# Fitting an antibody Fv to a Thiomonas TPR protein

The antibody covered a mostly helical surface of the tetratricopeptide TPR_2 repeat protein from Thiomonas. This surface was rich in lysine and arginine, interspersed with leucines and acidic residues, and included a short loop between helices.

Target sequence: MTPTPPKTRRQFEADAQKAHFARIRHVSKTCNDDLALRAKLLARCAELYREDLARAEADYRKQQSEAGQR

Starting Fv: VH: EVQLVESGGGLVQPGGSLRLSCVASGLTFNNYAVSWVRQAPGKGLEWVSAIDEDGGSTYYSDSVKGRFTISRDSSMNTLYLQMDSLRVEDTAVYFCARGLGSLPGDYFPPAIGFDYWGQGTLVTVSS VL: QSVVTQPPSVSAAPGQKVTISCSGGSFGVRSYGVSWYQQLPGTAPKLLIYDNKIQLSGIPDRFSGSKSGTSATLDITGLQTGDEADYYCGTWDDSLKASVFGGGTKLTVL

A model of the two together, with the target as the first chain:
Amino acid sequence: MTPTPPKTRRQFEADAQKAHFARIRHVSKTCNDDLALRAKLLARCAELYREDLARAEADYRKQQSEAGQR
Amino acid sequence: EVQLVESGGGLVQPGGSLRLSCVASGLTFNNYAVSWVRQAPGKGLEWVSAIDEDGGSTYYSDSVKGRFTISRDSSMNTLYLQMDSLRVEDTAVYFCARGLGSLPGDYFPPAIGFDYWGQGTLVTVSS
Amino acid sequence: QSVVTQPPSVSAAPGQKVTISCSGGSFGVRSYGVSWYQQLPGTAPKLLIYDNKIQLSGIPDRFSGSKSGTSATLDITGLQTGDEADYYCGTWDDSLKASVFGGGTKLTVL
Repeated sequence: MTPTPPKTRRQFEADAQKAHFARIRHVSKTCNDDLALRAKLLARCAELYREDLARAEADYRKQQSEAGQR
Repeated sequence: EVQLVESGGGLVQPGGSLRLSCVASGLTFNNYAVSWVRQAPGKGLEWVSAIDEDGGSTYYSDSVKGRFTISRDSSMNTLYLQMDSLRVEDTAVYFCARGLGSLPGDYFPPAIGFDYWGQGTLVTVSS
Repeated sequence: QSVVTQPPSVSAAPGQKVTISCSGGSFGVRSYGVSWYQQLPGTAPKLLIYDNKIQLSGIPDRFSGSKSGTSATLDITGLQTGDEADYYCGTWDDSLKASVFGGGTKLTVL
């Protein structure tokens, strides 16, 4: 069994970006009859993306710290 | 005018059948999951069934699996619930509700965030 | 028989604040957002809060929601007699493949 190579910072961020696009697509397909709510939900998607990116950075830093502890 | 209107409720004996309908006007079921939610007299809300936005997946609470069948006609903006083998405990007001779905994550389960509800139709199952 | 727990009742005087809690395993395993509903006597439920904290159009600011860990709350400030109603939280439970509601909380304004 070969060890899985550590993820790059960009690989952690890619998961957040994939979720962001999926959310935007979902909101764009729903909420067609309430533009005010749609705007609130798109703003919420941006919020969630920022939170996911922050979590991705924390996870990357944790991986780097654990790798430094050989 | 935005409305969901349920119909088809009534009095039925145990073991009987009813078919409920819900018609949307002034709003669309297109691209939305839609659900039936019931409320027994003096009790809380109980989700019954959902059908996803394209009709590809149906979901049922354990209490109704095998007895109830949800369907939709998206060209008519209509939701149906076929109820067979009715029991006394199925007595409730039945609401139809349109769901916004979930936002957190990259998978959007149906039957959450019910932004429009009908007024309900009463189903009474009694001898 | 909800896997989601709410207090059965809360009460406070007009102008005061109440907090209604909603908790259960459905919030901790995979979060799909919590919705809050108001049901006035003899009426259909009305969506107040979506995705933990998003107020729907026309909902007064004195209704607010939050979520932390396995618990969600609805806060109602500046209580009015017209707020007397049953309040439900709801979410999706992926292990059950089902939508679930809390048991409901009766708010009395005295």

Numbering is sequential along each chain. All structures were computed, and every effect reported here is a prediction about the modelled interface, not a measurement.

At the start, heavy-chain CDR-H1 met target K29, T30 and D33, while CDR-H3 reached R23, H26, D33 and L37. Light-chain CDR-L2 and the neighbouring framework covered target L37, K40, L41, R44 and E47. Each design was built on, and compared with, the best one so far, called the template.

## 1. Heavy-chain G105Y

G105Y appeared to improve predicted binding. The glycine, in CDR-H3, had no steady target contact, whereas tyrosine brushed target A19, R23 and D52. Its ring may have supplied a little extra contact surface, although such light touches explained the gain only weakly. This design became the template.

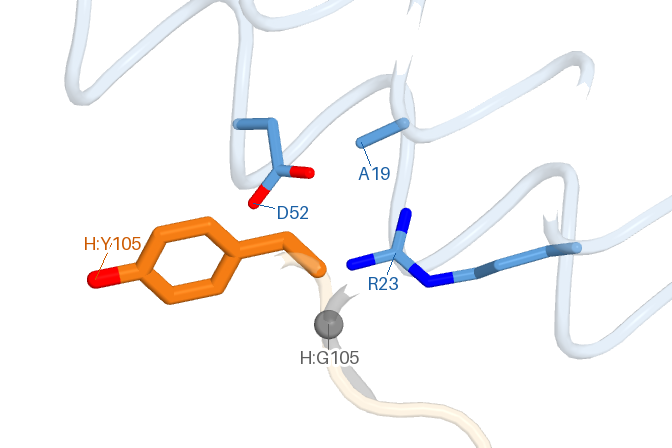
Heavy-chain G105Y near target A19, R23 and D52, with the old side chain gray, the new one orange and target residues blue. Dashes in these pictures mark polar contacts in a single prediction; only those that persist from model to model count as bonds in the text.

## 2. Heavy-chain L100T

The predicted outcome of L100T was a greatly destabilized complex. This CDR-H3 leucine had formed a backbone hydrogen bond to target H26; with threonine, the antibody could not be placed reliably. Threonine is shorter, polar and branched beside the backbone, so it may have disturbed the loop shape supporting that bond. Leucine was retained.

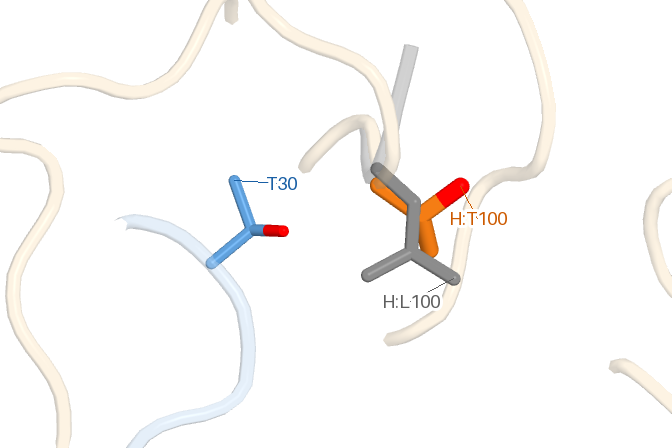
Heavy-chain L100T, laid onto the template's pose, near target T30.

## 3. Heavy-chain F108Q

F108Q, within CDR-H3, had a neutral influence on predicted binding. Phenylalanine had rested against target A22, R23 and H26, while glutamine only grazed H26. However, heavy-chain L103 now lay against target R23, and heavy-chain P104 against A22 and R23, perhaps compensating for the missing ring. The template was unchanged.

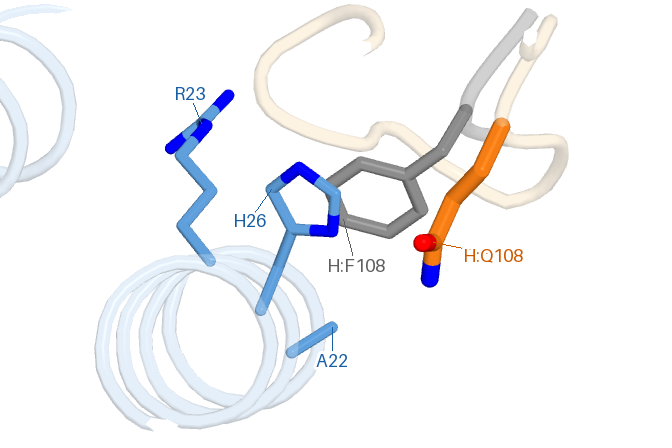
Heavy-chain F108Q beside target A22, R23 and H26.

## 4. Heavy-chain S102T+L103W

S102T+L103W appeared to impair predicted binding. In the template's CDR-H3, S102 lightly touched target H26, while L103 hydrogen-bonded through its backbone to target R23 and leaned on L48. The variant's pose was uncertain. Both replacements added bulk and might have crowded the site, but their effects could not be separated. Neither was kept.

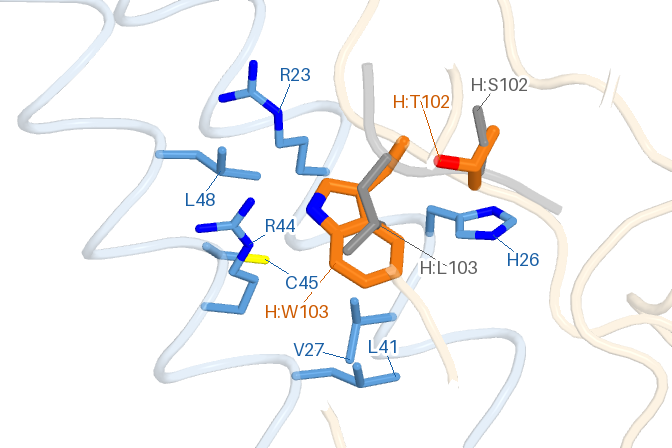
Heavy-chain S102T+L103W among target residues including R23, H26 and L48.

## 5. Heavy-chain L103R

The computed outcome of L103R was a less stable complex. No dependable pose showed whether leucine's contacts with target R23 and L48 survived. Arginine would bring positive charge near target R23 and R44 and suit the nonpolar L48 poorly. Together with the tryptophan design, this suggested a preference for a compact hydrophobic residue, and leucine stayed.

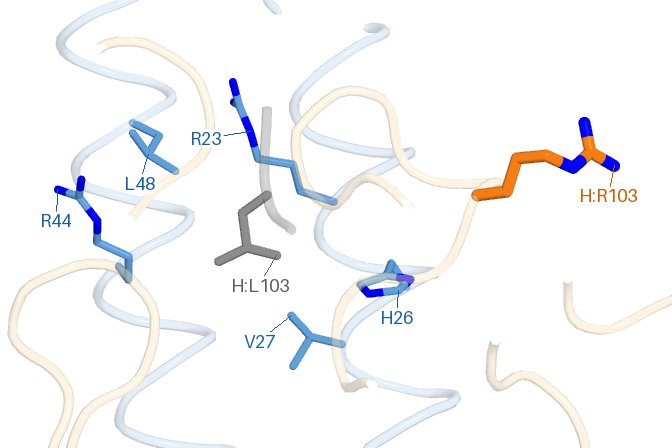
Heavy-chain L103R, laid onto the template's pose, near target R23, H26, V27, R44 and L48.

## 6. Heavy-chain G101S

G101S, within CDR-H3, strongly disfavored modelled binding. Glycine had only skimmed target H26, yet serine left the antibody without a well-defined position. The contacts did not explain so large a loss. Glycine permits tight approaches and unusual backbone angles, either of which might have mattered here. The mutation was discarded.

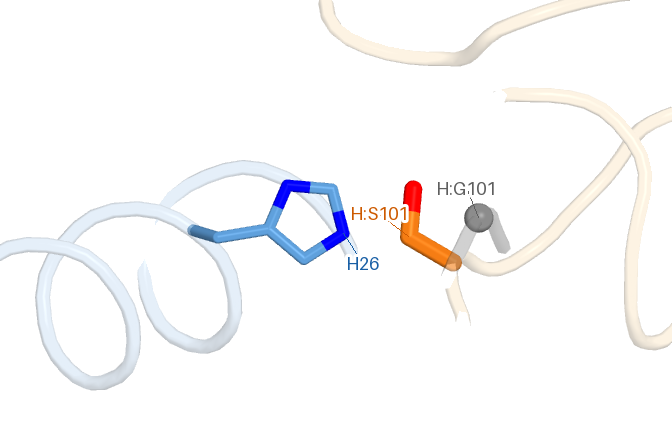
Heavy-chain G101S beside target H26.

## 7. Heavy-chain P104R + light-chain I54V

This pair appeared to improve predicted binding. In CDR-L2, isoleucine had contacted target K40 and L41; the smaller valine also met R44. In CDR-H3, proline had grazed target R23, whereas arginine lay near K29, a pairing of like charges that hardly explained a gain.

Elsewhere, heavy-chain Y32 switched its hydrogen bond from the backbone of target T30 to that of C31. Heavy-chain S102 settled against target H26, and light-chain R30 against target R55. The interface may have reseated slightly, but neither mutation could be credited alone. Both entered the template.

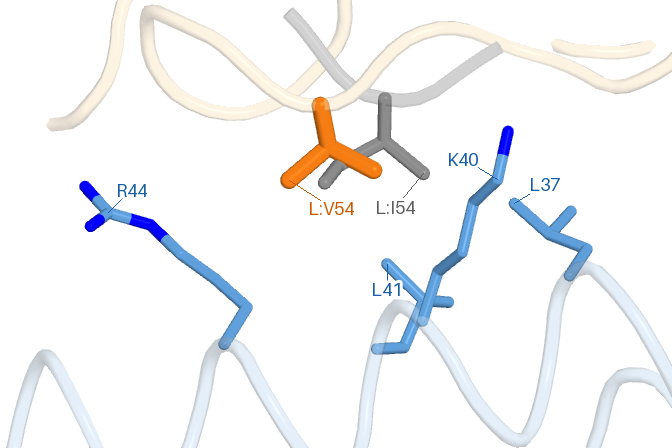
Light-chain I54V among target L37, K40, L41 and R44.

## 8. Heavy-chain Y32R + light-chain Y50W

The predicted outcome of this pair was a severely destabilized complex. Heavy-chain Y32, in CDR-H1, had covered target T30 and hydrogen-bonded to the C31 backbone. Light-chain Y50, a framework residue, had rested on target L41. The variant could not be positioned with confidence. Exchanging a ring for a flexible cation, enlarging the other ring, or both could have spoiled the fit. The tyrosines remained.

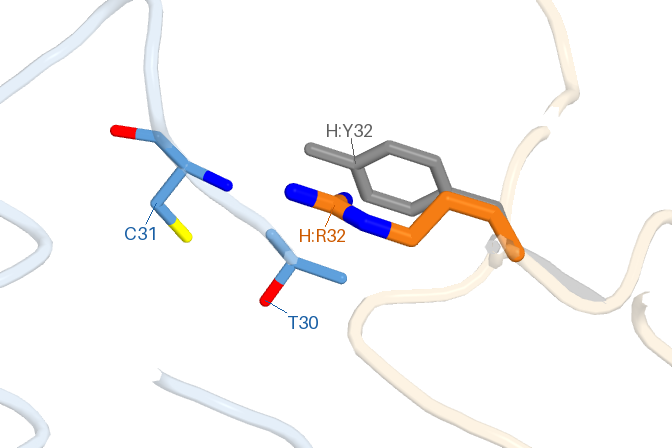
Heavy-chain Y32R, laid onto the template's pose, beside target T30 and C31.

## 9. Heavy-chain Y105G+F108Y

Y105G+F108Y, within CDR-H3, had a neutral influence on computed binding. Returning position 105 to glycine removed its contact with target A22. At 108, phenylalanine had lain against target R23 and H26; tyrosine kept the H26 contact and hydrogen-bonded to the R23 backbone. A gain may have offset a loss, although neither was tested separately on this template, which stayed as it was.

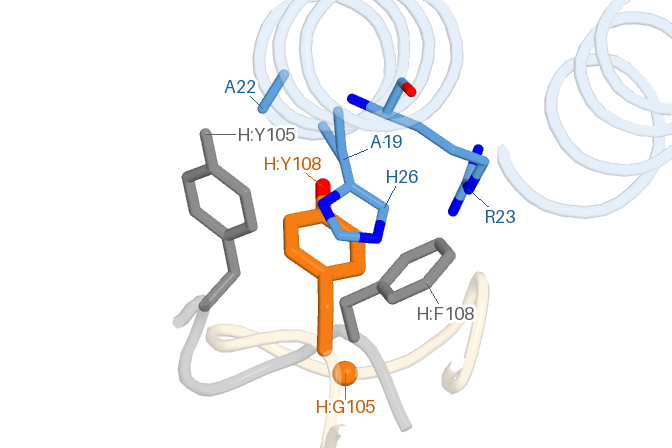
Heavy-chain Y105G+F108Y near target A19, A22, R23 and H26, with the template laid onto the new pose.

## 10. Heavy-chain Y107Q + light-chain V54Y

This pair appeared to impair predicted binding greatly. Heavy-chain Y107, in CDR-H3, had spread across target K18, A19 and A22, and light-chain V54 had nestled among target K40, L41 and R44. No reliable pose emerged. Glutamine removed a broad aromatic face, while tyrosine added bulk where isoleucine and valine had fitted. Either could have been responsible, and both were dropped.

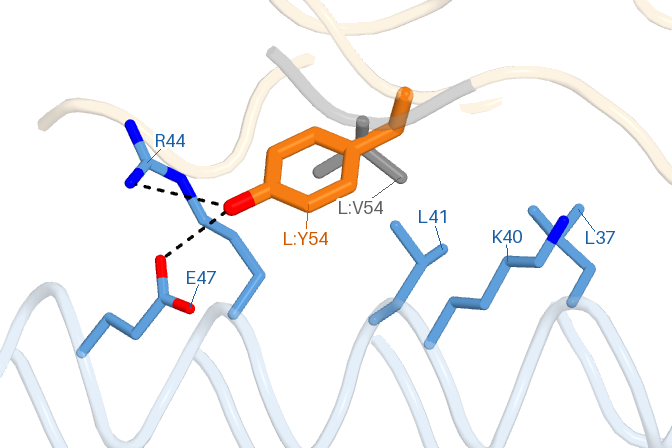
Light-chain V54Y among target L37, K40, L41, R44 and E47.

## 11. Heavy-chain N31K

The modelled outcome of N31K was a destabilized complex. The CDR-H1 asparagine had sat against target K29, whereas lysine made only glancing contact with H26, K29 and T30. Repulsion between the lysines plausibly loosened this contact. Asparagine was retained.

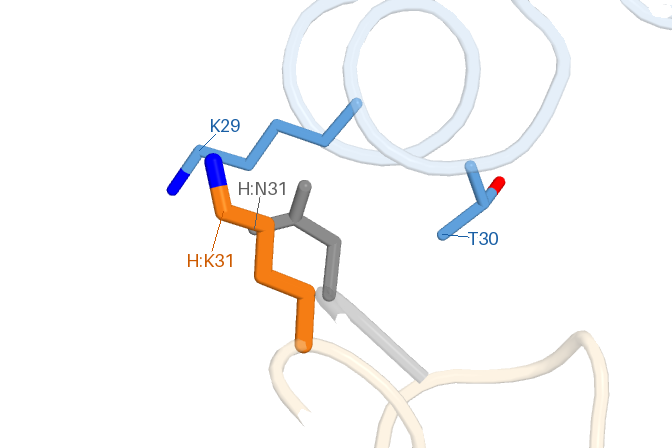
Heavy-chain N31K beside target K29 and T30.

## 12. Heavy-chain G99N

G99N, at the base of CDR-H3, favored predicted binding. Neither residue steadily touched the target, and light-chain R30 lost its contact with target R55, so the contacts offered no explanation. Asparagine may have helped organize the loop. The mutation joined the template.

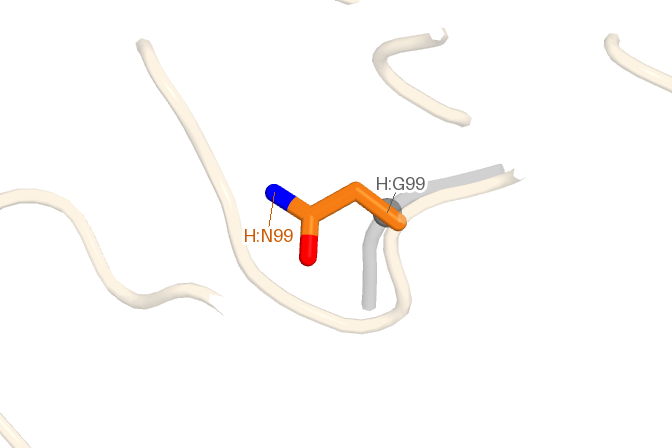
Heavy-chain G99N, with no target residue close enough to be drawn.

## 13. Light-chain S99G

S99G appeared to improve predicted binding. This CDR-L3 position had no steady target contact before or after. However, heavy-chain R98 regained its original salt bridge with target D33, and heavy-chain F108 came against target H26. The effect was presumably indirect, perhaps through the seating of CDR-H3. This design became the template.

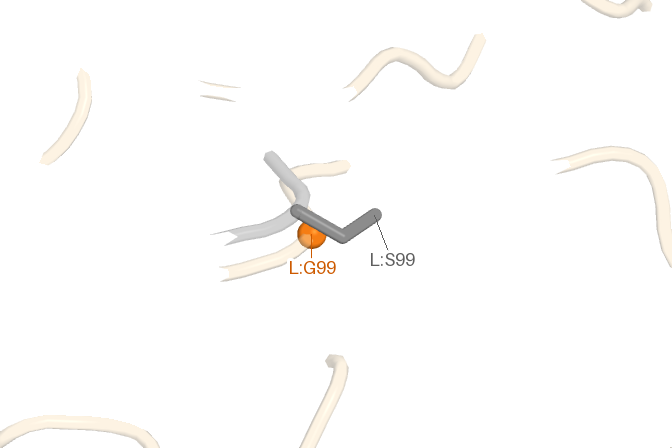
Light-chain S99G, with no target residue near enough to be shown.

## 14. Heavy-chain F108Y+P109D

The predicted outcome of F108Y+P109D was a less stable complex. Tyrosine kept phenylalanine's contacts with target A22 and R23 but lost H26. Proline had grazed target R23, whereas aspartate made no steady contact despite its complementary charge. Heavy-chain R104 also left the vicinity of target K29. Since F108Y had appeared in a neutral design, losing proline's rigidity was a plausible but unproven cause. Neither mutation was kept.

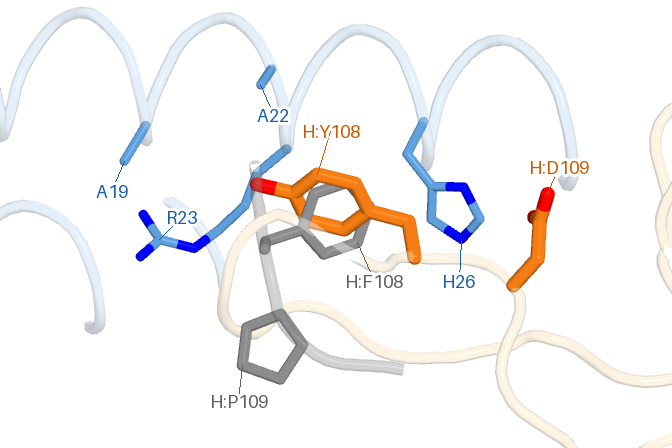
Heavy-chain F108Y+P109D near target A19, A22, R23 and H26, with the template laid onto the new pose.

## 15. Heavy-chain S102G

S102G, within CDR-H3, strongly disfavored computed binding. Serine had pressed against target H26, which glycine scarcely reached. Heavy-chain R104 again moved away from target K29, suggesting a shift in the loop. Lost contact and added flexibility may both have contributed. Serine stayed.

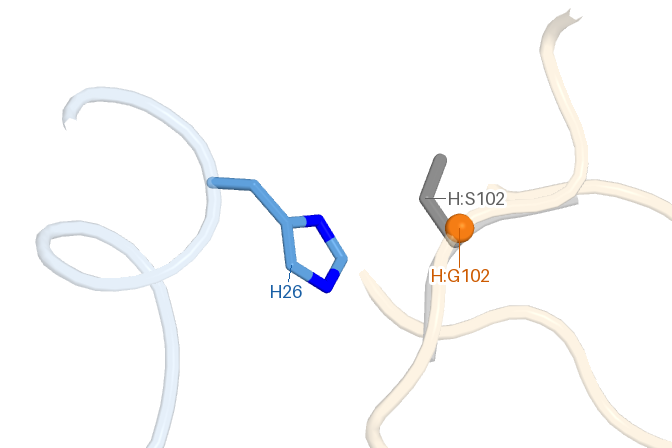
Heavy-chain S102G beside target H26.

## The resulting antibody

Design 13 was the best overall, carrying heavy-chain G99N+P104R+G105Y and light-chain I54V+S99G. Its interface was confidently modelled, and its predicted binding far exceeded that of the starting Fv.

Final Fv: VH: EVQLVESGGGLVQPGGSLRLSCVASGLTFNNYAVSWVRQAPGKGLEWVSAIDEDGGSTYYSDSVKGRFTISRDSSMNTLYLQMDSLRVEDTAVYFCARNLGSLRYDYFPPAIGFDYWGQGTLVTVSS VL: QSVVTQPPSVSAAPGQKVTISCSGGSFGVRSYGVSWYQQLPGTAPKLLIYDNKVQLSGIPDRFSGSKSGTSATLDITGLQTGDEADYYCGTWDDSLKAGVFGGGTKLTVL

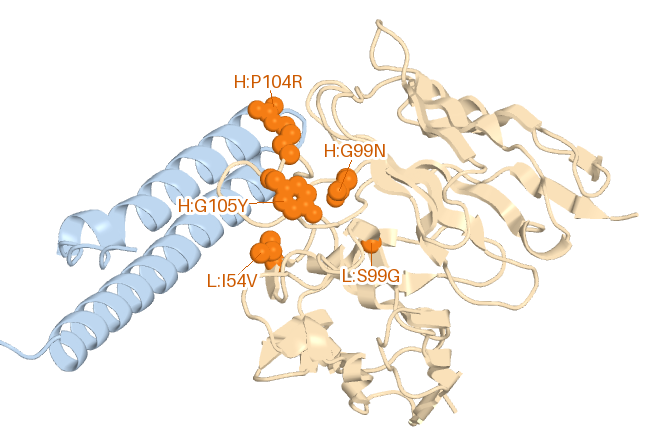
The final complex, with the target pale blue, the antibody pale orange and side chains that differ from the start shown as orange spheres.

## What the target asked of a binder

Around target H26, the predictions favored a closely fitted heavy-chain stretch: leucine at 100, also reaching target L37, glycine at 101, a small serine at 102 and leucine at 103. Heavy-chain Y107 and F108 laid aromatic faces across target K18, A22, R23 and H26, although position 108 tolerated glutamine. Near the target's loop, the favored heavy-chain arrangement was neutral N31 against K29, aromatic Y32 at T30 and C31, and positive R98 paired with D33.

Light-chain Y50, a compact V54 and L56 covered the patch around target L37 and L41. Light-chain D51 and K53 supplied opposite charges to target R44 and E47, while Q55 and S57 hydrogen-bonded to K40 and D34; these polar contacts were never tested by mutation.

The predictions argued against altering heavy-chain 100–103 and against positive charge at heavy-chain 31 or 103. Less certainly, because the mutations came in pairs, they disfavored replacing heavy-chain Y32, Y107 or P109, or enlarging light-chain 50 or 54. The predicted gains came mostly from positions with little or no target contact, with the established contact residues largely preserved.